# Antibody Fv variants against precorrin-2 dehydrogenase

Target, bacterial precorrin-2 dehydrogenase: MMAGVLKKRRFLPVAIDVTGKRCLVVGGGSVGTRKALTLARAGARVTVVAPAVETELERAARDGQIGWVQGPFEPGQLADAFLVVAATDQESLNAEVVHVAAERGVLSCDASSAERSQLIFGALLERPDATVAVFTDGRDPAHARRLRDQIGQLLPTEAKGRTRSGDIEQDG

Starting Fv (chains numbered sequentially; H: heavy, L: light, target residues unprefixed): VH: QVQLVQSGAEVKKPGASVKVSCKASGYTFLSFSINWVRQAPGQGLEWMGEIIISLNLPYYDEKFQGRVTMTRDTSISTAYMELSRLRSDDTAVYYCARGTRDDYAPLAYWGQGTTVTVSS VL: DIQMTQSPSFLSASVGDRVTITCRASQSINSLLAWYQQKPEKAPKRLIYKASSLSSGVPSRFSGSGSGTEFTLTISSLQPEDFATYYCQQTYNHFLTFGQGTKLEIK

Folding the sequences together gives this model.
Amino acid sequence: MMAGVLKKRRFLPVAIDVTGKRCLVVGGGSVGTRKALTLARAGARVTVVAPAVETELERAARDGQIGWVQGPFEPGQLADAFLVVAATDQESLNAEVVHVAAERGVLSCDASSAERSQLIFGALLERPDATVAVFTDGRDPAHARRLRDQIGQLLPTEAKGRTRSGDIEQDG
Amino acid sequence: QVQLVQSGAEVKKPGASVKVSCKASGYTFLSFSINWVRQAPGQGLEWMGEIIISLNLPYYDEKFQGRVTMTRDTSISTAYMELSRLRSDDTAVYYCARGTRDDYAPLAYWGQGTTVTVSS
Amino acid sequence: DIQMTQSPSFLSASVGDRVTITCRASQSINSLLAWYQQKPEKAPKRLIYKASSLSSGVPSRFSGSGSGTEFTLTISSLQPEDFATYYCQQTYNHFLTFGQGTKLEIK
Repeated sequence: MMAGVLKKRRFLPVAIDVTGKRCLVVGGGSVGTRKALTLARAGARVTVVAPAVETELERAARDGQIGWVQGPFEPGQLADAFLVVAATDQESLNAEVVHVAAERGVLSCDASSAERSQLIFGALLERPDATVAVFTDGRDPAHARRLRDQIGQLLPTEAKGRTRSGDIEQDG
Repeated sequence: QVQLVQSGAEVKKPGASVKVSCKASGYTFLSFSINWVRQAPGQGLEWMGEIIISLNLPYYDEKFQGRVTMTRDTSISTAYMELSRLRSDDTAVYYCARGTRDDYAPLAYWGQGTTVTVSS
Repeated sequence: DIQMTQSPSFLSASVGDRVTITCRASQSINSLLAWYQQKPEKAPKRLIYKASSLSSGVPSRFSGSGSGTEFTLTISSLQPEDFATYYCQQTYNHFLTFGQGTKLEIK
């Protein structure tokens, strides 16, 4: 009997133009830092909401590369957002952020759960002539990163790709 | 329909402060930042800063850091710019401005400007 | 701290001329540049955003190009109402600096 077979969540791999778009990242740890800087390099106007941020992110804020709102997440902060990434170590907070995002029509990524996400990040290898992104639909982020690194090793003399070691529930 | 209406002209003495208001209407105030730009007589446009209304988060140009404060009151859809320790070279027209949701630049809609004259 | 330098600072031209104004950034700003027109005693008007996208209601004789550090505004056939001061602005980071301006006057 085939009744009750549910479709697994699949993501369409795409590039999204975030140039000039206001993007919010909730969480200032290692995941939040990587997502914020990835978005900023793509041309987004990024703000991080967190009580504390890592040193690299604090410096980026001082230099005007990103914004930092020191404090807790509040729903009104999404009013000006094109997308939001929930990247805290508290899964319940991440779920709340994406729930509020859905109510407001804001594109959302929960870095702790591909199932709660409208978008996920791939494990990225940036090259001068292209970007390679590896996706496992969020099922095995560590495997996506290992594949990304193996692809990078197959392309000798290209040292400009960034390694995303220590990444999390999603492919990047 | 989008309107930014600024407070009236001000005459100040050196060392004083001025606070210019910008009342927004015709849109959801929280959904857009407000920028402040000034122009001294015969001079170019000078970006002073931006406040992201939803975040209550200001950004100031380096030249004004320590002298400018940008705030907002969401209950009356009004943004404010306060410039302290005024000097004669702060004589200028001060504008508030807002972008559009579909644009990559924040200064599509401008207030009428507020003339601030600093004279001894 | 991104500095924007326009050239020329002053330009004299006749109706019907093709005019080009340039803007240089001190570092790459990708395509995140806007152009504004300002007439005396008026608020500025945005002409172009994202280097080449024309704002609503702006005549097609205005065009923008460039990326990285070098950008141009072109007016293909100058009209009497185009005599004004033109400004570029970088919109790459949270500090939205303007160029110093280019005053375009009738010859």

All structures and binding effects were computed, not measured, and may be mistaken.

## 1. H:S54R+H:Y104R

H:S54 lay against Q77, while H:Y104 hydrogen-bonded to D17 and touched T19 and K21. Relative to the running best, the starting Fv, predicted binding deteriorated sharply. No reliable pose emerged. H:R104 may have been repelled by K21, but neither substitution was tested alone.

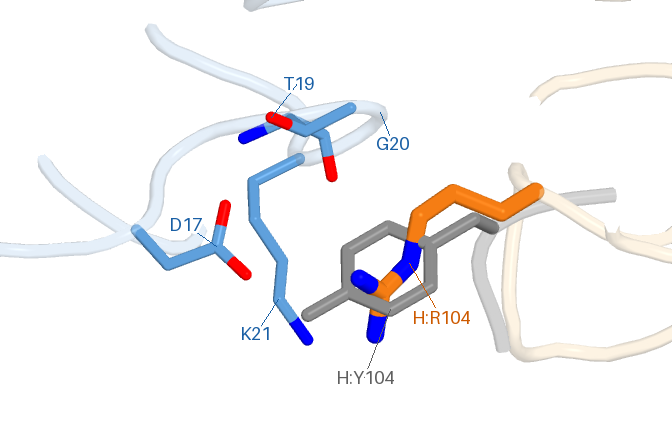
H:Y104R near D17, T19 and K21, with the old side chain gray, the new one orange and target residues blue. Each close-up shows one of several predicted models, with close polar atoms joined by dashes; a bond that most other predictions lack is treated as absent in the text.

## 2. H:L57I

H:L57, in CDR-H2, rested on G67 and V69. Against the target, the H:L57I variant was predicted to perform far worse than the running best. Its placement was uncertain. Isoleucine is similarly hydrophobic but branches closer to the backbone, suggesting that shape mattered against this target strand.

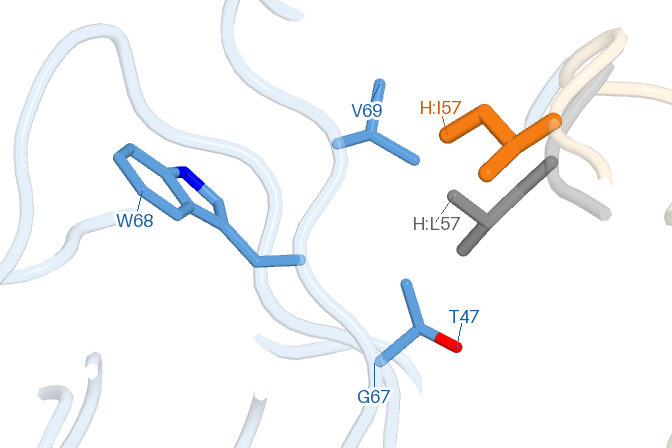
H:L57I overlaid on the earlier pose, beside G67, W68 and V69.

## 3. H:L55Q+H:Y104F

H:L55 contacted L24, T47, V69 and Q77, and H:Y104 hydrogen-bonded to D17. The pair greatly destabilized the modelled complex, leaving no dependable pose. Glutamine brought a polar amide to a largely hydrophobic patch, and phenylalanine lacked tyrosine's hydrogen-bonding hydroxyl. Either could have been responsible.

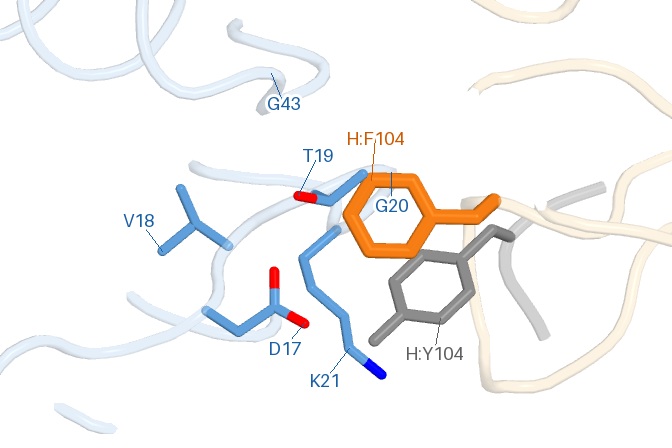
H:Y104F overlaid on the earlier pose, beside D17, T19 and K21.

## 4. H:S54Y+L:L96I

H:S54 sat against Q77, and L:L96, in CDR-L3, grazed R45. Relative to the running best, computed binding fell steeply. The new contacts could not be assigned. Tyrosine may have crowded the target helix around Q77, although the light-chain substitution could also have contributed.

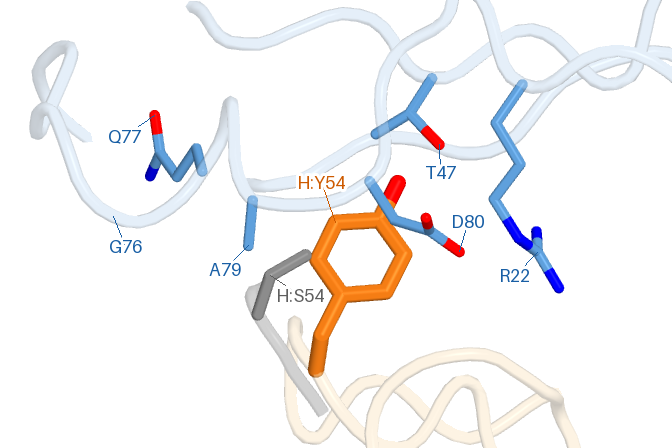
H:S54Y near G76, Q77, A79 and D80.

## 5. H:L55P

H:L55 covered the patch formed by L24, T47, V69 and Q77. The H:L55P variant performed much worse than the running best in the prediction, with no trustworthy binding geometry. Proline probably sacrificed leucine's hydrophobic reach and may have distorted CDR-H2.

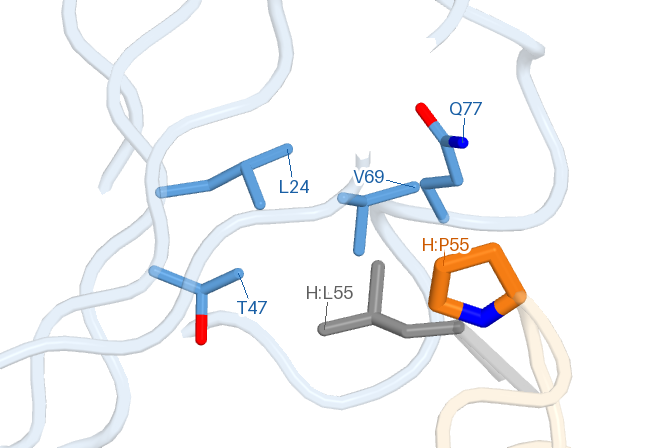
H:L55P overlaid on the earlier pose, facing L24, T47, V69 and Q77.

## 6. H:S33M+L:L32T

H:S33 hydrogen-bonded to R22, and L:L32 leaned on T19. Together, the substitutions were predicted to destabilize the complex severely. The Fv could not be placed reliably. Methionine may have been too long for the space beside R22, or threonine too short to cover T19.

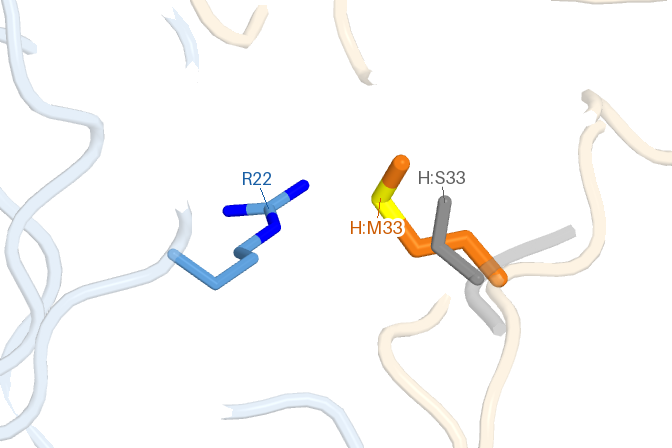
H:S33M beside R22.

## 7. H:F32L+H:L55F

H:F32 brushed D80, while H:L55 occupied the patch around L24 and V69. Relative to the running best, expected binding deteriorated greatly, and the interface was unresolved. A rigid aromatic ring might have fitted the patch poorly, but its effect could not be separated from that of H:F32L.

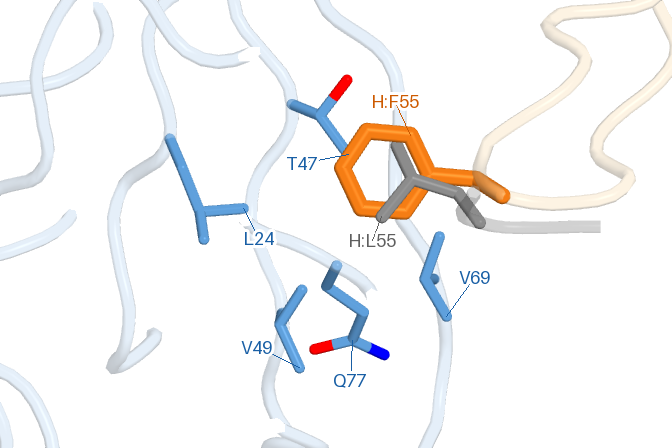
H:L55F near L24, T47, V69 and Q77.

## 8. H:F32L

H:F32, in CDR-H1, made only glancing contact with D80. The single H:F32L variant was predicted to perform far worse than the running best, with no credible pose. So slight a contact did not explain the loss; perhaps the ring supported the loop's shape. This substitution could therefore have accounted for variant 7 by itself.

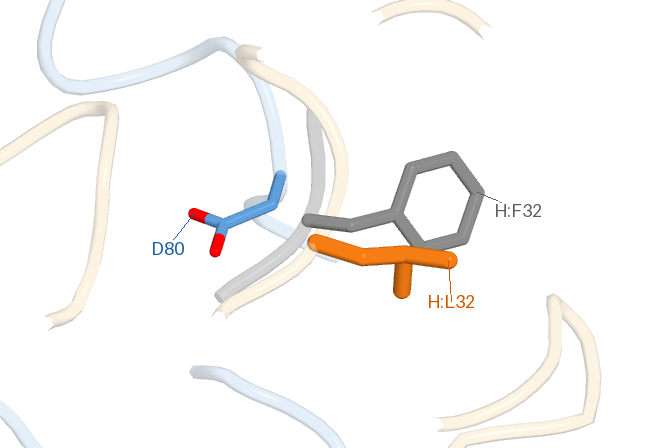
H:F32L beside D80.

## 9. H:S54A

H:S54, in CDR-H2, met the target helix at Q77. H:S54A stabilized the modelled complex, and this variant became the running best. Alanine lightly touched G76, Q77, A79 and D80. These contacts offered no clear explanation, though dropping the hydroxyl may have lowered the cost of shedding water on binding.

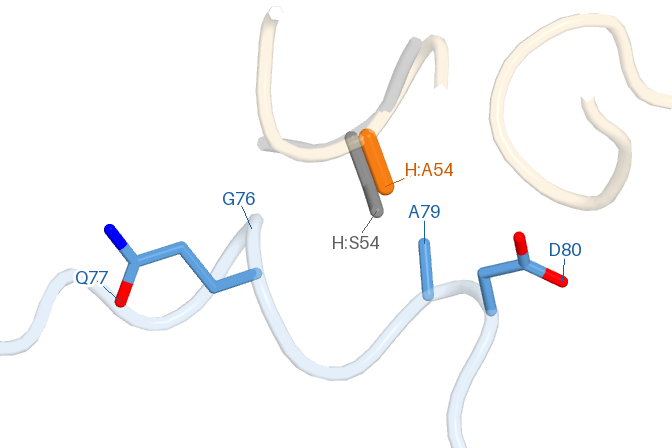
H:S54A near G76, Q77, A79 and D80.

## 10. H:S33A+H:A54S

H:S33 hydrogen-bonded to R22, and H:A54 skimmed G76, Q77, A79 and D80. Relative to the running best, predicted binding deteriorated. H:A33 only grazed R22 and D80, while H:S54 kept alanine's light contacts. Undoing the previous gain plausibly contributed, and the cost of the lost hydrogen bond, if any, was not isolated.

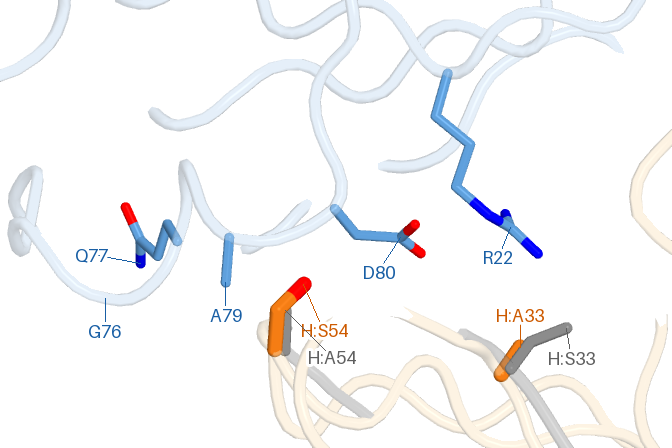
H:S33A+H:A54S near R22, Q77, A79 and D80.

## 11. H:A105G+L:H94Q

H:A105, in CDR-H3, had no consistent target contact, while L:H94 lay against R45 and hydrogen-bonded to it. Against the target, this variant was predicted to outperform the running best, and both substitutions were carried forward.

H:G105 brushed R45, and L:Q94 hydrogen-bonded to the backbone of G64. The flexible glutamine may have suited that target loop, or glycine may have relaxed CDR-H3. Neither could be credited alone.

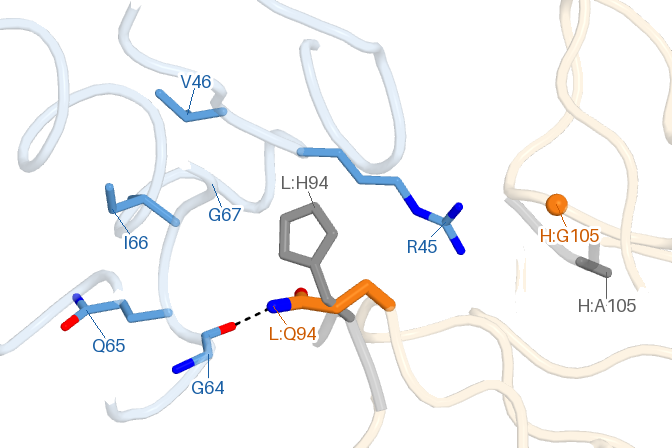
H:A105G+L:H94Q near R45, G64 and Q65.

## 12. H:S33A+L:L96W

H:S33 still hydrogen-bonded to R22, and L:L96 scarcely reached R45. The pair stabilized the computed complex and gave the new running best.

L:W96 packed against R45, H:A33 touched R22 and D80 only lightly, and L:Q94 lost its bond to G64. A broad indole ring beside arginine can provide cation–π attraction, which may have outweighed the lost hydrogen bonds. H:S33A had now appeared in both a worse and a better variant, so its own effect remained unknown.

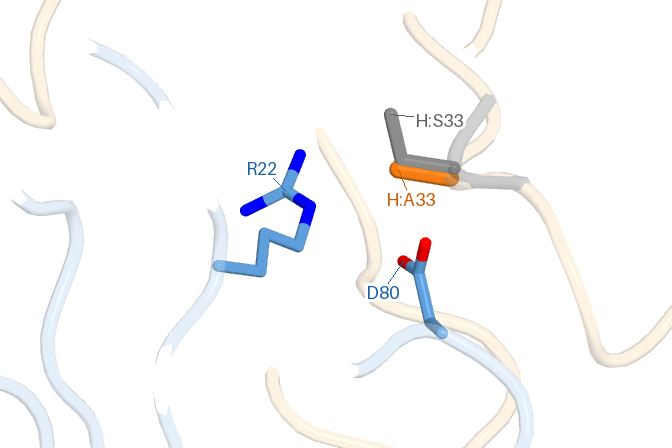
H:S33A beside R22 and D80.

## 13. H:L57R

H:L57 rested on V69. Relative to the running best, modelled binding deteriorated sharply with H:L57R.

Arginine kept the V69 contact and hydrogen-bonded to the W68 backbone. Elsewhere, H:Y59 gained packing against G67 and L:K50 formed a salt bridge with D17, while the L:N93 backbone lost its hydrogen bond to R45. These mostly added contacts did not explain the decline. Partly burying a charge beside V69 may have been costly, and the isoleucine result also pointed to a preference for leucine's shape.

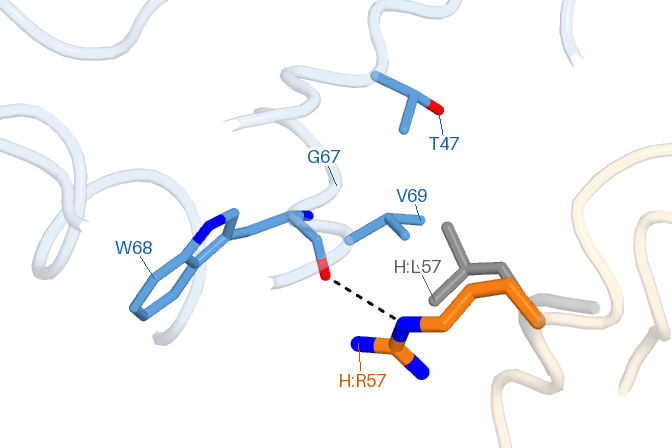
H:L57R near G67, W68 and V69.

## 14. H:S31H+L:Q94T

H:S31 hydrogen-bonded to the A79 backbone, and L:Q94 lightly contacted R45, V46, G64 and Q65. The variant was predicted to perform worse than the running best.

H:H31 lay against A79 without the hydrogen bond, and L:T94 grazed only R45 and G64. Packing between H:A54 and Q77 disappeared, as did the L:N93 backbone bond to R45. Either the bulkier histidine or the shorter threonine may have shifted neighbouring residues.

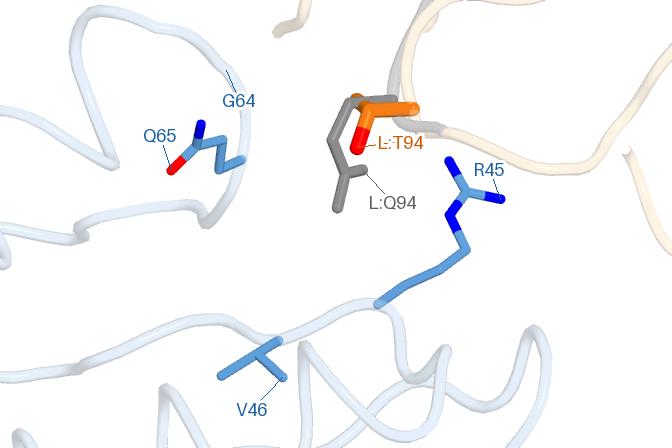
L:Q94T near R45, V46, G64 and Q65.

## Final design and target preferences

Variant 12 was the best overall, carrying H:S33A+H:S54A+H:A105G+L:H94Q+L:L96W. It was predicted to bind far better than the starting Fv, with a confidently modelled interface.

Final sequence: VH: QVQLVQSGAEVKKPGASVKVSCKASGYTFLSFAINWVRQAPGQGLEWMGEIIIALNLPYYDEKFQGRVTMTRDTSISTAYMELSRLRSDDTAVYYCARGTRDDYGPLAYWGQGTTVTVSS VL: DIQMTQSPSFLSASVGDRVTITCRASQSINSLLAWYQQKPEKAPKRLIYKASSLSSGVPSRFSGSGSGTEFTLTISSLQPEDFATYYCQQTYNQFWTFGQGTKLEIK

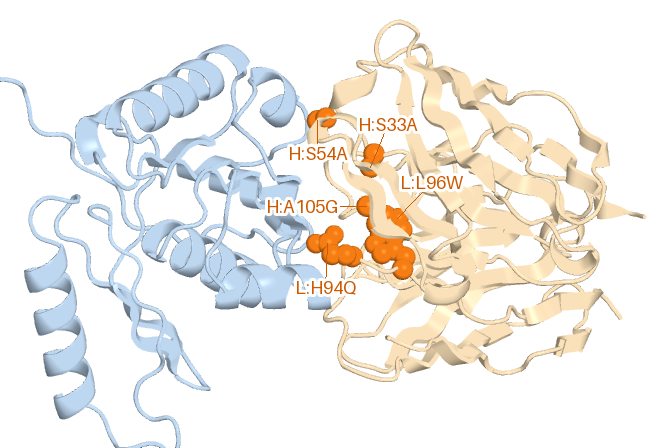
The final complex, with the target pale blue, the binder pale orange and substituted side chains as orange spheres.

The predictions favored a hydrophobic CDR-H2 centre, with H:L55 on L24, T47, V69 and Q77, and H:L57 on V69. The target's arginines were met by both charge and packing: acidic H:E50, never varied, formed salt bridges with R22 and R45, while H:I52 lay against R22 and aromatic L:W96 against R45.

Around these, H:S31 and H:R101 hydrogen-bonded to the A79 backbone, H:Y59 to the G67 backbone, and the L:N93 backbone to R45. H:L30, H:Y104, L:L32 and L:F95 supplied aliphatic or aromatic surfaces for A79, K21, T19 and G64, respectively.

A small alanine at H:54, facing Q77, gave the only isolated gain; H:A33 with L:W96, and H:G105 with L:Q94, were favored as pairs. The predictions disfavored proline at H:55, isoleucine or arginine at H:57, and leucine at H:32. With less certainty, because the substitutions were paired, they also argued against bulk at H:31, H:33 or H:54, a polar residue at H:55, and replacing H:Y104.